# A Minibinder at the Phenylalanine Loop of a Glutaredoxin

A lone phenylalanine sits in a surface loop of the target, a glutaredoxin family protein from a Chloroflexota bacterium. Nearby lie a helix bearing aliphatic and acidic side chains and a cysteine-containing loop.

Target sequence: MSYGGAVRPSYPTRAGGAVTQQPPERRVVLYERADCHLCDEVRVLLDRVVGPSAYEHIDVDSDDALIVRYGFRVPVISLDGVDRLEAPMTESEVRSLLA

Starting binder, 80 residues: RVEVRFRLDDFRGQRVSLDVRADRIAVVRHDTTVEERIFPAPLSRRQIEFLRRHSTDGTILPGPGREAIERAYRRVFERR

Folding the sequences together gives this model.
Amino acid sequence: MSYGGAVRPSYPTRAGGAVTQQPPERRVVLYERADCHLCDEVRVLLDRVVGPSAYEHIDVDSDDALIVRYGFRVPVISLDGVDRLEAPMTESEVRSLLA
Amino acid sequence: RVEVRFRLDDFRGQRVSLDVRADRIAVVRHDTTVEERIFPAPLSRRQIEFLRRHSTDGTILPGPGREAIERAYRRVFERR
Repeated sequence: MSYGGAVRPSYPTRAGGAVTQQPPERRVVLYERADCHLCDEVRVLLDRVVGPSAYEHIDVDSDDALIVRYGFRVPVISLDGVDRLEAPMTESEVRSLLA
Repeated sequence: RVEVRFRLDDFRGQRVSLDVRADRIAVVRHDTTVEERIFPAPLSRRQIEFLRRHSTDGTILPGPGREAIERAYRRVFERR
């Protein structure tokens, strides 16, 4: 029997139920750096779309390998290890990818 | 101003200088800028130091520095 005639969301449950989360469904990473206006704009978009705790920040200037892969491409959003969006990007594109 | 210069022997069949500034890169031939593109985000000091480490007398050494410059070139010059 399903848990009620109305559809109950079982993940963000209303029922004051346990905030039991499944393992993270996905790994969202923002590759960014300091002093980067476009990176700041994408951070605002991500905070609105998924929440400030739902993605990782990686500073590409922390490692030569990250500079090689991302340093000229920041900001970049990857999902589960696959680069999916890079600037310029819109809030709509971020929502289509992640919402 | 110009943070790093690279000599390329073959840019569309011509020898040019790539003049890299924090916010842009220019293709220079005979002291004339023939093409210029602004980076989506200005290069950090770390990226500029990386490029300087991988160049000698404006010549890009093989390896990660060359790959970084070629990626920057593809990103900003080969698409408009």

All structures and binding outcomes here are computed rather than measured.

At the start, binder Leu43, Leu51, Ala68 and Ala72 surround target Phe72, while binder Arg46 and Arg53 form salt bridges with target Asp64. Each trial changes the binder and is compared with the baseline, the best design so far.

## The two binder helices

Trial 1 changes phenylalanine 50 to leucine in the first helix, for a large predicted gain. The ring lies against target Asp64, Ile67 and Val68, whereas leucine touches only Ile67. Binder Gln47 gains a hydrogen bond to target Arg33 and contact with Ile67, and binder Arg46 reaches target Asp63. The smaller side chain may let the helix settle more closely. This variant becomes the baseline.

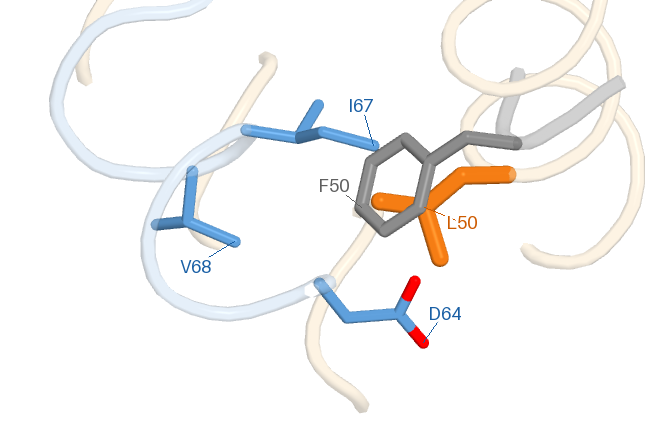
Phenylalanine 50 to leucine, with the old side chain gray, the new one orange, and target Asp64, Ile67 and Val68 blue. Here and below, any dashes link polar atoms that lie close in one sampled model; only those that persist from model to model count as bonds in the text.

Trial 2 changes leucine 51 to alanine, glutamate 67 to tyrosine and alanine 72 to arginine, and is strongly disfavored by the calculation. In the baseline, binder Leu51 and Ala72 meet target Phe72, and binder Glu67 rests on target Val68. The variant yields no reliable complex. Removing nonpolar surface and adding a bulky charge beside the ring are plausible causes, though neither is isolated.

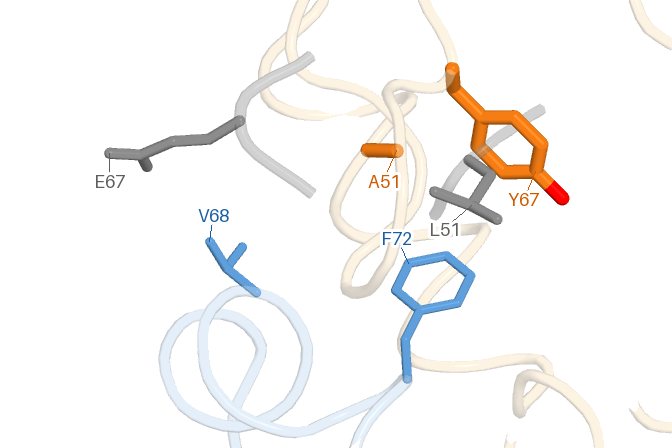
Glutamate 67 to tyrosine and leucine 51 to alanine, overlaid on the baseline pose near target Val68 and Phe72.

In trial 3, glutamine 47 to tryptophan, predicted affinity decreases sharply. Glutamine fits against target Ile67 and Gly71 while hydrogen bonding to Arg33. With tryptophan the binder's placement becomes uncertain, perhaps because the indole is too large and lacks the amide's hydrogen-bond acceptor.

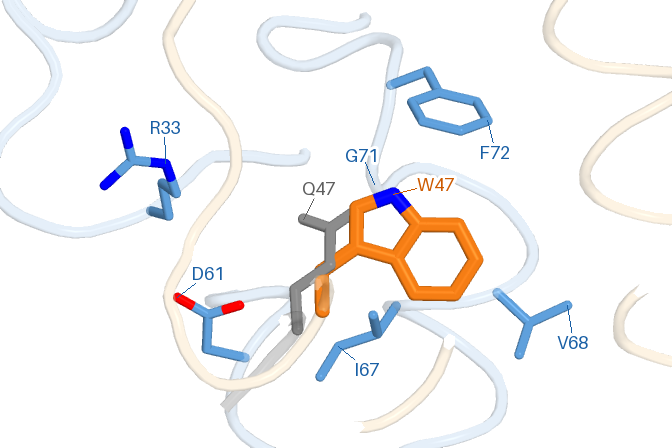
Glutamine 47 to tryptophan among target Arg33, Ile67, Gly71 and Phe72.

Trial 4 combines leucine 50 to arginine, arginine 71 to tryptophan and alanine 72 to leucine, for a large predicted loss. The original residues touch target Ile67, Arg69 and Phe72, respectively, and no dependable arrangement replaces these contacts. Charge on a nonpolar patch or crowding along the second helix could be responsible.

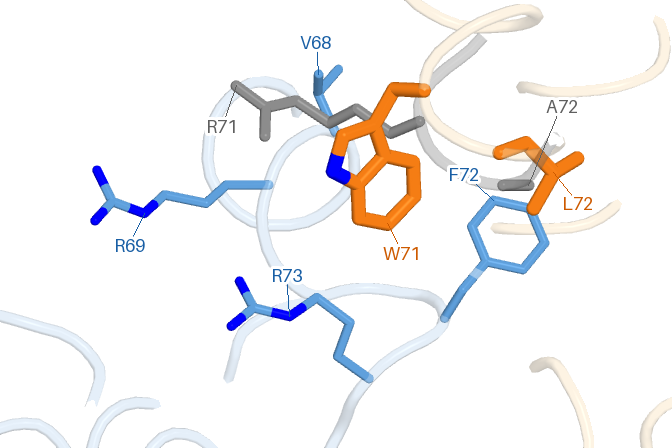
Arginine 71 to tryptophan and alanine 72 to leucine, overlaid on the baseline pose near target Arg69 and Phe72.

Trial 5, arginine 46 to tyrosine, is predicted to be strongly deleterious. This first-helix arginine hydrogen bonds to the backbone of target Asp61, lies against Asp63 and Ile67, and pairs with Asp64. The variant has no well-defined binding mode, and a neutral ring probably complements this acidic patch poorly.

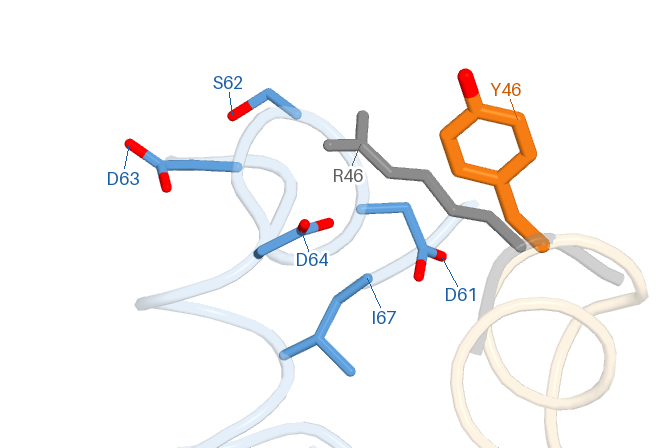
Arginine 46 to tyrosine, overlaid on the baseline pose near target Asp61, Asp63 and Asp64.

Trial 6 changes histidine 30 to glutamine, leucine 50 to phenylalanine and arginine 71 to alanine, and predicted affinity decreases. Binder loop position 30 makes no lasting contact either way, and Ala71 gives up target Arg69 to graze Phe72. The restored ring again covers target Asp64, Ile67 and Val68, while binder Gln47 loses its hydrogen bond to target Arg33. This echo of trial 1 implicates the ring without excluding the other changes.

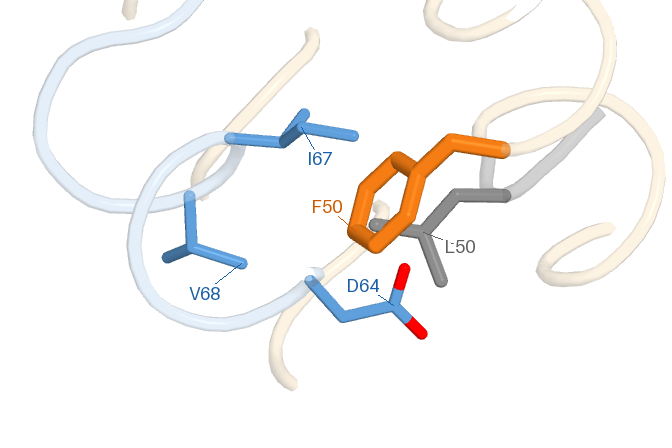
Leucine 50 to phenylalanine beside target Asp64, Ile67 and Val68.

In trial 7, glutamine 47 to tyrosine, leucine 51 to isoleucine and arginine 75 to serine give a large predicted loss. The baseline residues supply a hydrogen bond to target Arg33, packing against Phe72 and a salt bridge to Glu86, respectively. The variant cannot be placed reliably. Serine removes a positive charge near target Arg73, but any relief appears to be outweighed.

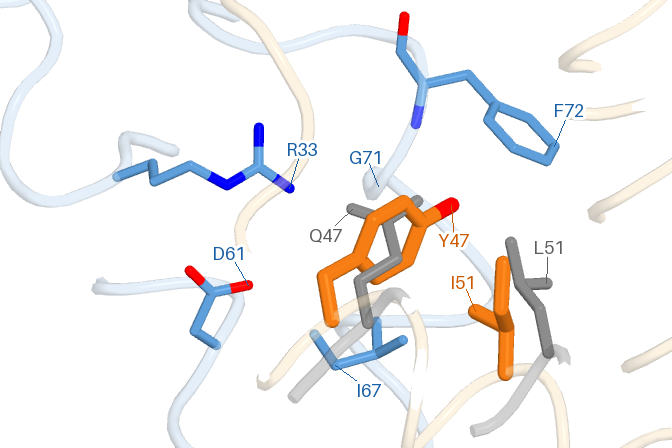
Glutamine 47 to tyrosine and leucine 51 to isoleucine near target Arg33, Gly71 and Phe72.

Trial 8 changes glutamine 47 to methionine, which the calculation strongly disfavors. Methionine keeps contact with target Ile67 and Gly71 and adds Phe72, but the hydrogen bond to Arg33 disappears, as do contacts from the binder's second helix to target Val68 and Arg69. Since the side chains are similar in size, polarity seems to matter here.

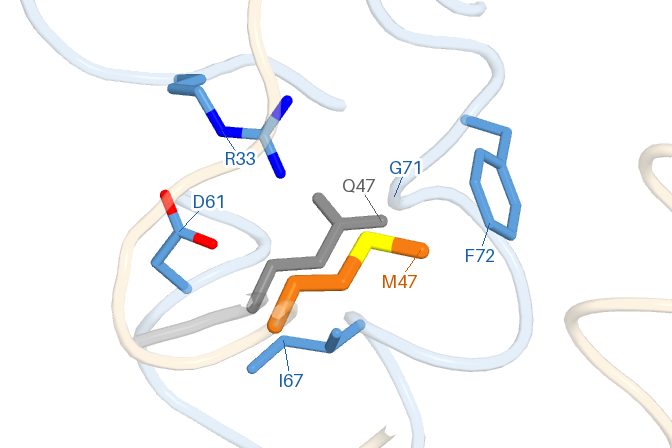
Glutamine 47 to methionine among target Arg33, Ile67, Gly71 and Phe72.

## The binder loop and the pocket around target Phe72

Trial 9 changes proline 40 to methionine, alanine 41 to glutamate and arginine 71 to valine, and predicted affinity increases. In the binder loop, Met40 makes no lasting contact, while position 41 trades packing against target Cys36 for contact with Leu38 and a hydrogen bond to its backbone. A carboxylate may suit the exposed amides at the start of that target helix. Binder position 71 shifts from target Arg69 to Arg73, and binder Leu18 and Ile25 reach target Phe72. All three changes enter the baseline, their individual shares unresolved.

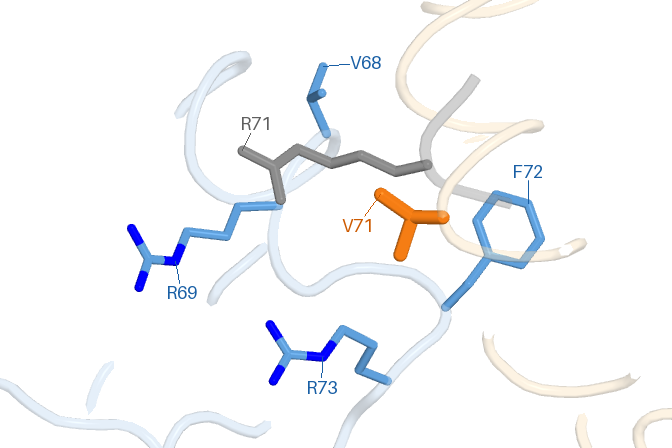
Arginine 71 to valine near target Arg69, Phe72 and Arg73.

Trial 10, valine 71 to alanine, brings a large predicted loss. Valine rests against target Arg73, whereas alanine only brushes it and Phe72. Binder Ile25 leaves target Phe72, and binder Arg75 loses its hydrogen bond to the backbone of target Ala87. New contacts elsewhere apparently fail to compensate in this background.

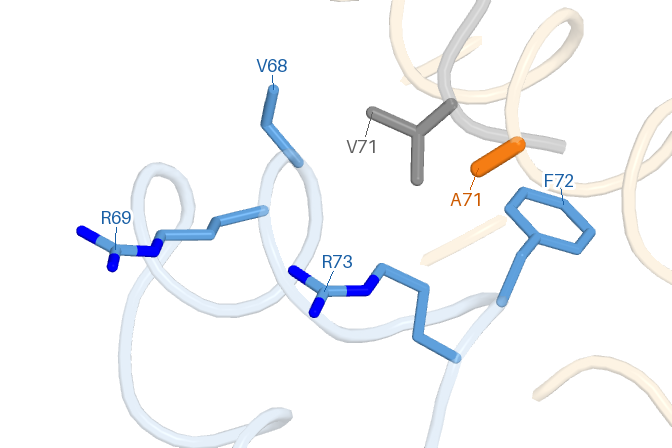
Valine 71 to alanine beside target Phe72 and Arg73.

Changing methionine 40 to proline in trial 11 is strongly disfavored by the calculation. Methionine has no persistent target partner and proline merely grazes target Leu38, so direct contacts explain little. Binder Leu18, Ile25 and Phe39 leave target Phe72 as binder Leu51 returns to it, suggesting an indirect effect through loop shape.

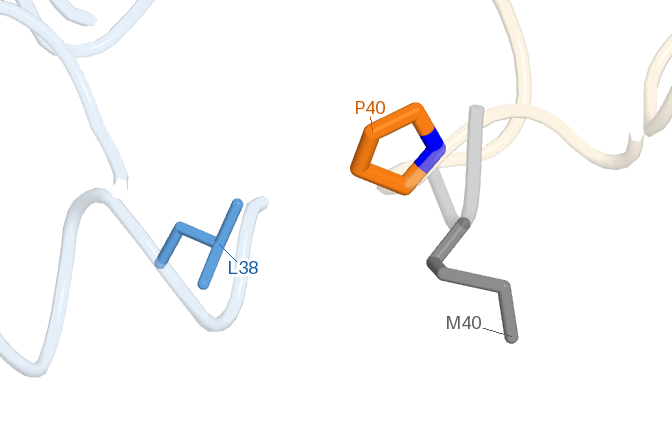
Methionine 40 to proline beside target Leu38.

Trial 12 joins glutamine 14 to glycine, alanine 68 to phenylalanine and valine 71 to alanine, and predicted affinity decreases steeply. Binder loop position 14 has no steady partner on the target. The new ring meets target Ile67 and Phe72, and binder Ala71 also reaches Phe72, but binder Leu18, Ile25 and Phe39 lose it. The added packing may simply displace existing packing.

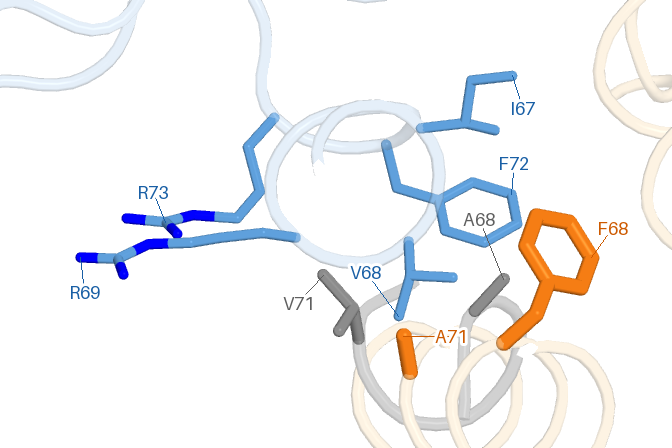
Alanine 68 to phenylalanine and valine 71 to alanine near target Ile67, Phe72 and Arg73.

In trial 13, alanine 72 to valine is predicted to be strongly deleterious. Both side chains touch target Phe72 from the second helix. With valine, that ring gains binder Gln47 and Ala68 but loses Leu18, Ile25 and Phe39. The branched side chain probably takes up room the ring needs.

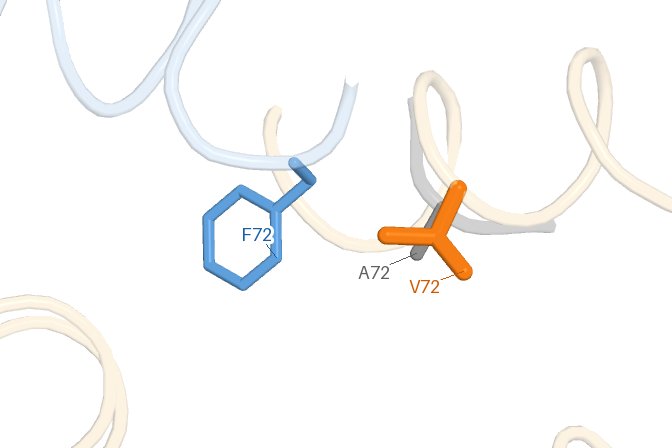
Binder alanine 72 to valine against target Phe72.

Trial 14 changes phenylalanine 39 to tyrosine, for a predicted loss. The loop phenylalanine touches target Phe72, whereas tyrosine holds no consistent contact. Its hydroxyl may be hard to accommodate in nonpolar surroundings.

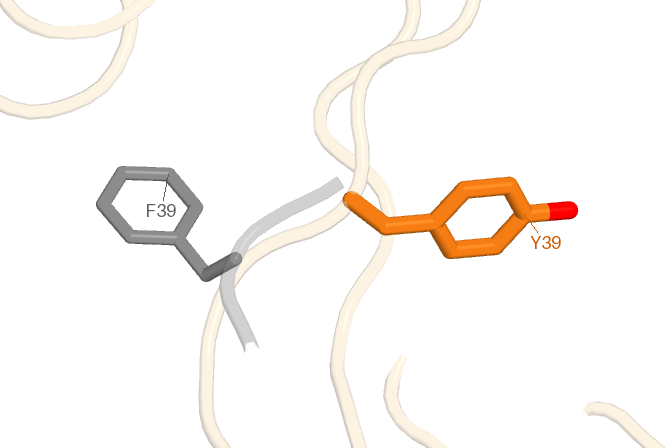
Phenylalanine 39 to tyrosine, with the earlier binder overlaid on the variant's pose.

Trial 15 combines glutamine 14 to arginine, methionine 40 to proline and valine 71 to alanine, and is favored by the calculation. Binder Pro40 now rests on target Leu38, and position 71 moves from target Arg73 to Phe72. Binder Glu41 adds a hydrogen bond to the backbone of target His37. Around target Phe72, binder Gln47 arrives as Leu18, Ile25 and Phe39 withdraw.

Two of these changes are large predicted losses alone, and binder Arg14 makes no lasting target contact. The contacts do not explain the reversal, which suggests that the changes depend on one another. All three carry forward.

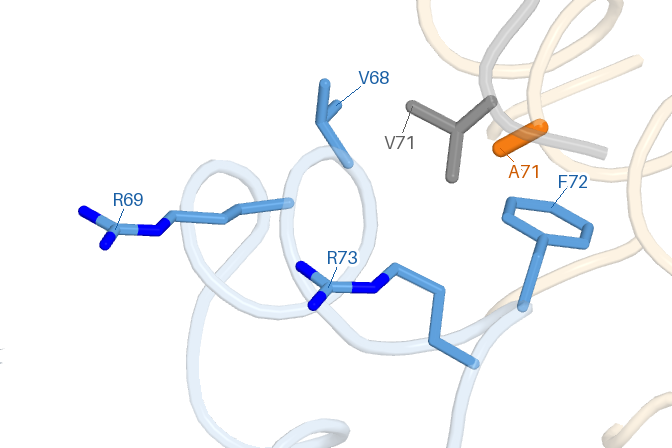
Valine 71 to alanine near target Val68, Arg69, Phe72 and Arg73.

## The helix start beside target Cys36

Trial 16 changes glutamate 41 to tyrosine, proline 64 to isoleucine and glutamate 67 to valine, with a large predicted loss. In the baseline, binder Glu41 hydrogen bonds to the backbone of target His37 and Leu38. On the second helix, Glu67 touches target Val68 and Pro64 skims it. No credible complex emerges for the variant, possibly because those hydrogen bonds are lost, although the helix changes may contribute.

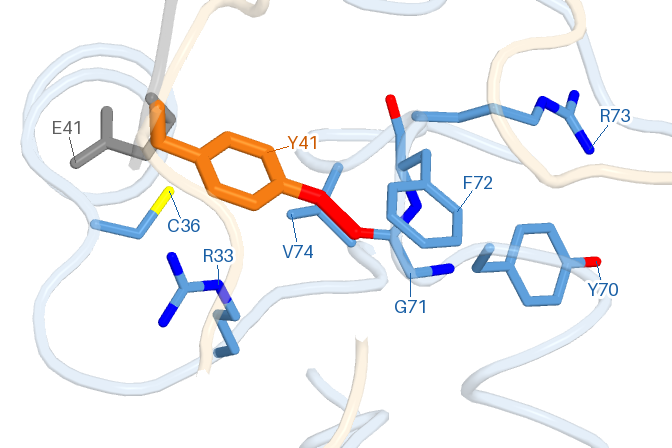
Glutamate 41 to tyrosine near target Arg33, Cys36 and Phe72.

In trial 17, glutamate 41 to phenylalanine, arginine 46 to leucine and glutamine 47 to asparagine are together strongly disfavored by the calculation. Besides removing the loop carboxylate, they shorten the side chain lying on target Asp61 and Ile67 and the amide reaching the backbone of target Gly71. The binder's position becomes uncertain, and any of the three could be responsible.

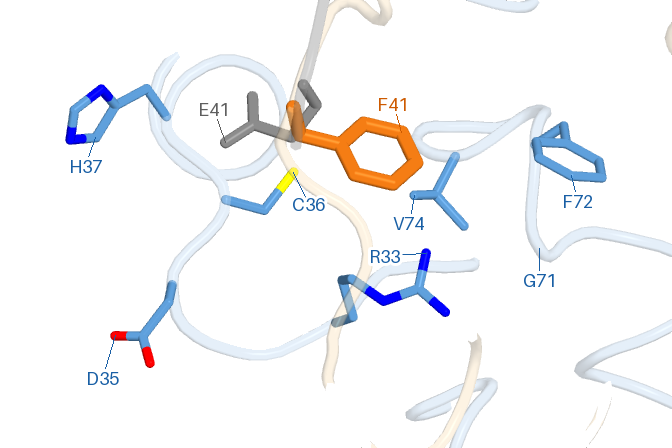
Glutamate 41 to phenylalanine near target Arg33, Cys36, His37 and Phe72.

Trial 18 changes glutamate 41 to lysine, and predicted affinity decreases greatly. Glutamate nestles against target Cys36 and His37 and bonds to the backbone of His37 and Leu38, while lysine gives no trustworthy complex. An ammonium group cannot accept those hydrogen bonds and is probably ill suited to the positive end of a helix dipole.

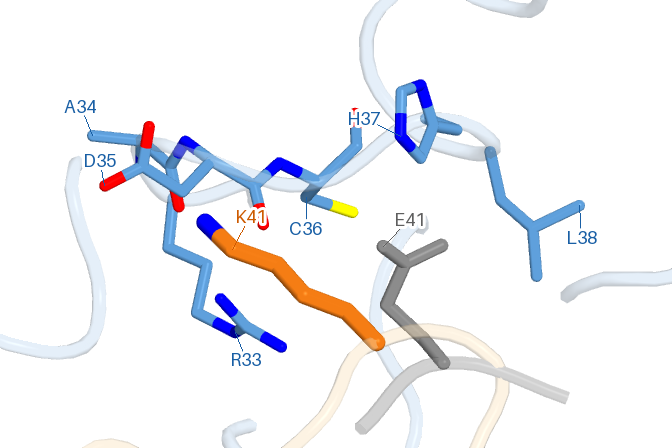
Glutamate 41 to lysine, overlaid on the baseline pose near target Cys36, His37 and Leu38.

## The interface as a whole

The best design is that of trial 15, a large predicted gain over the start. Its net changes are glutamine 14 to arginine, alanine 41 to glutamate, phenylalanine 50 to leucine and arginine 71 to alanine, and its interface is modelled with confidence.

Final sequence: RVEVRFRLDDFRGRRVSLDVRADRIAVVRHDTTVEERIFPEPLSRRQIELLRRHSTDGTILPGPGREAIEAAYRRVFERR

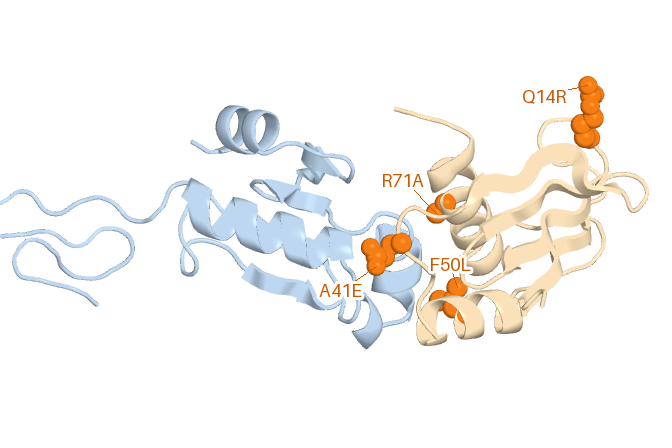
The final complex, with the target pale blue, the binder pale orange and side chains that differ from the start as orange spheres.

The predictions favor a close, largely nonpolar pocket for target Phe72, lined by binder Leu43, Leu51, Ala68, Ala71 and Ala72. Alanine is preferred to valine at binder position 72, and leucine to phenylalanine at position 50, opposite target Ile67.

Around this pocket they favor polar groups that reach the target backbone: binder Glu41 to His37 and Leu38, binder Gln47 to Gly71, and binder Arg75 to Phe72, Arg73 and Val74. Binder Arg46 and Arg53 face the acidic patch of target Asp61 and Asp64.

On the binder, the predictions argue against lysine at 41, tyrosine at 39 or 46, and aromatic or nonpolar replacements at 47. Preferences at 40 and 71 depend on the surrounding sequence, so those positions are best judged in combination.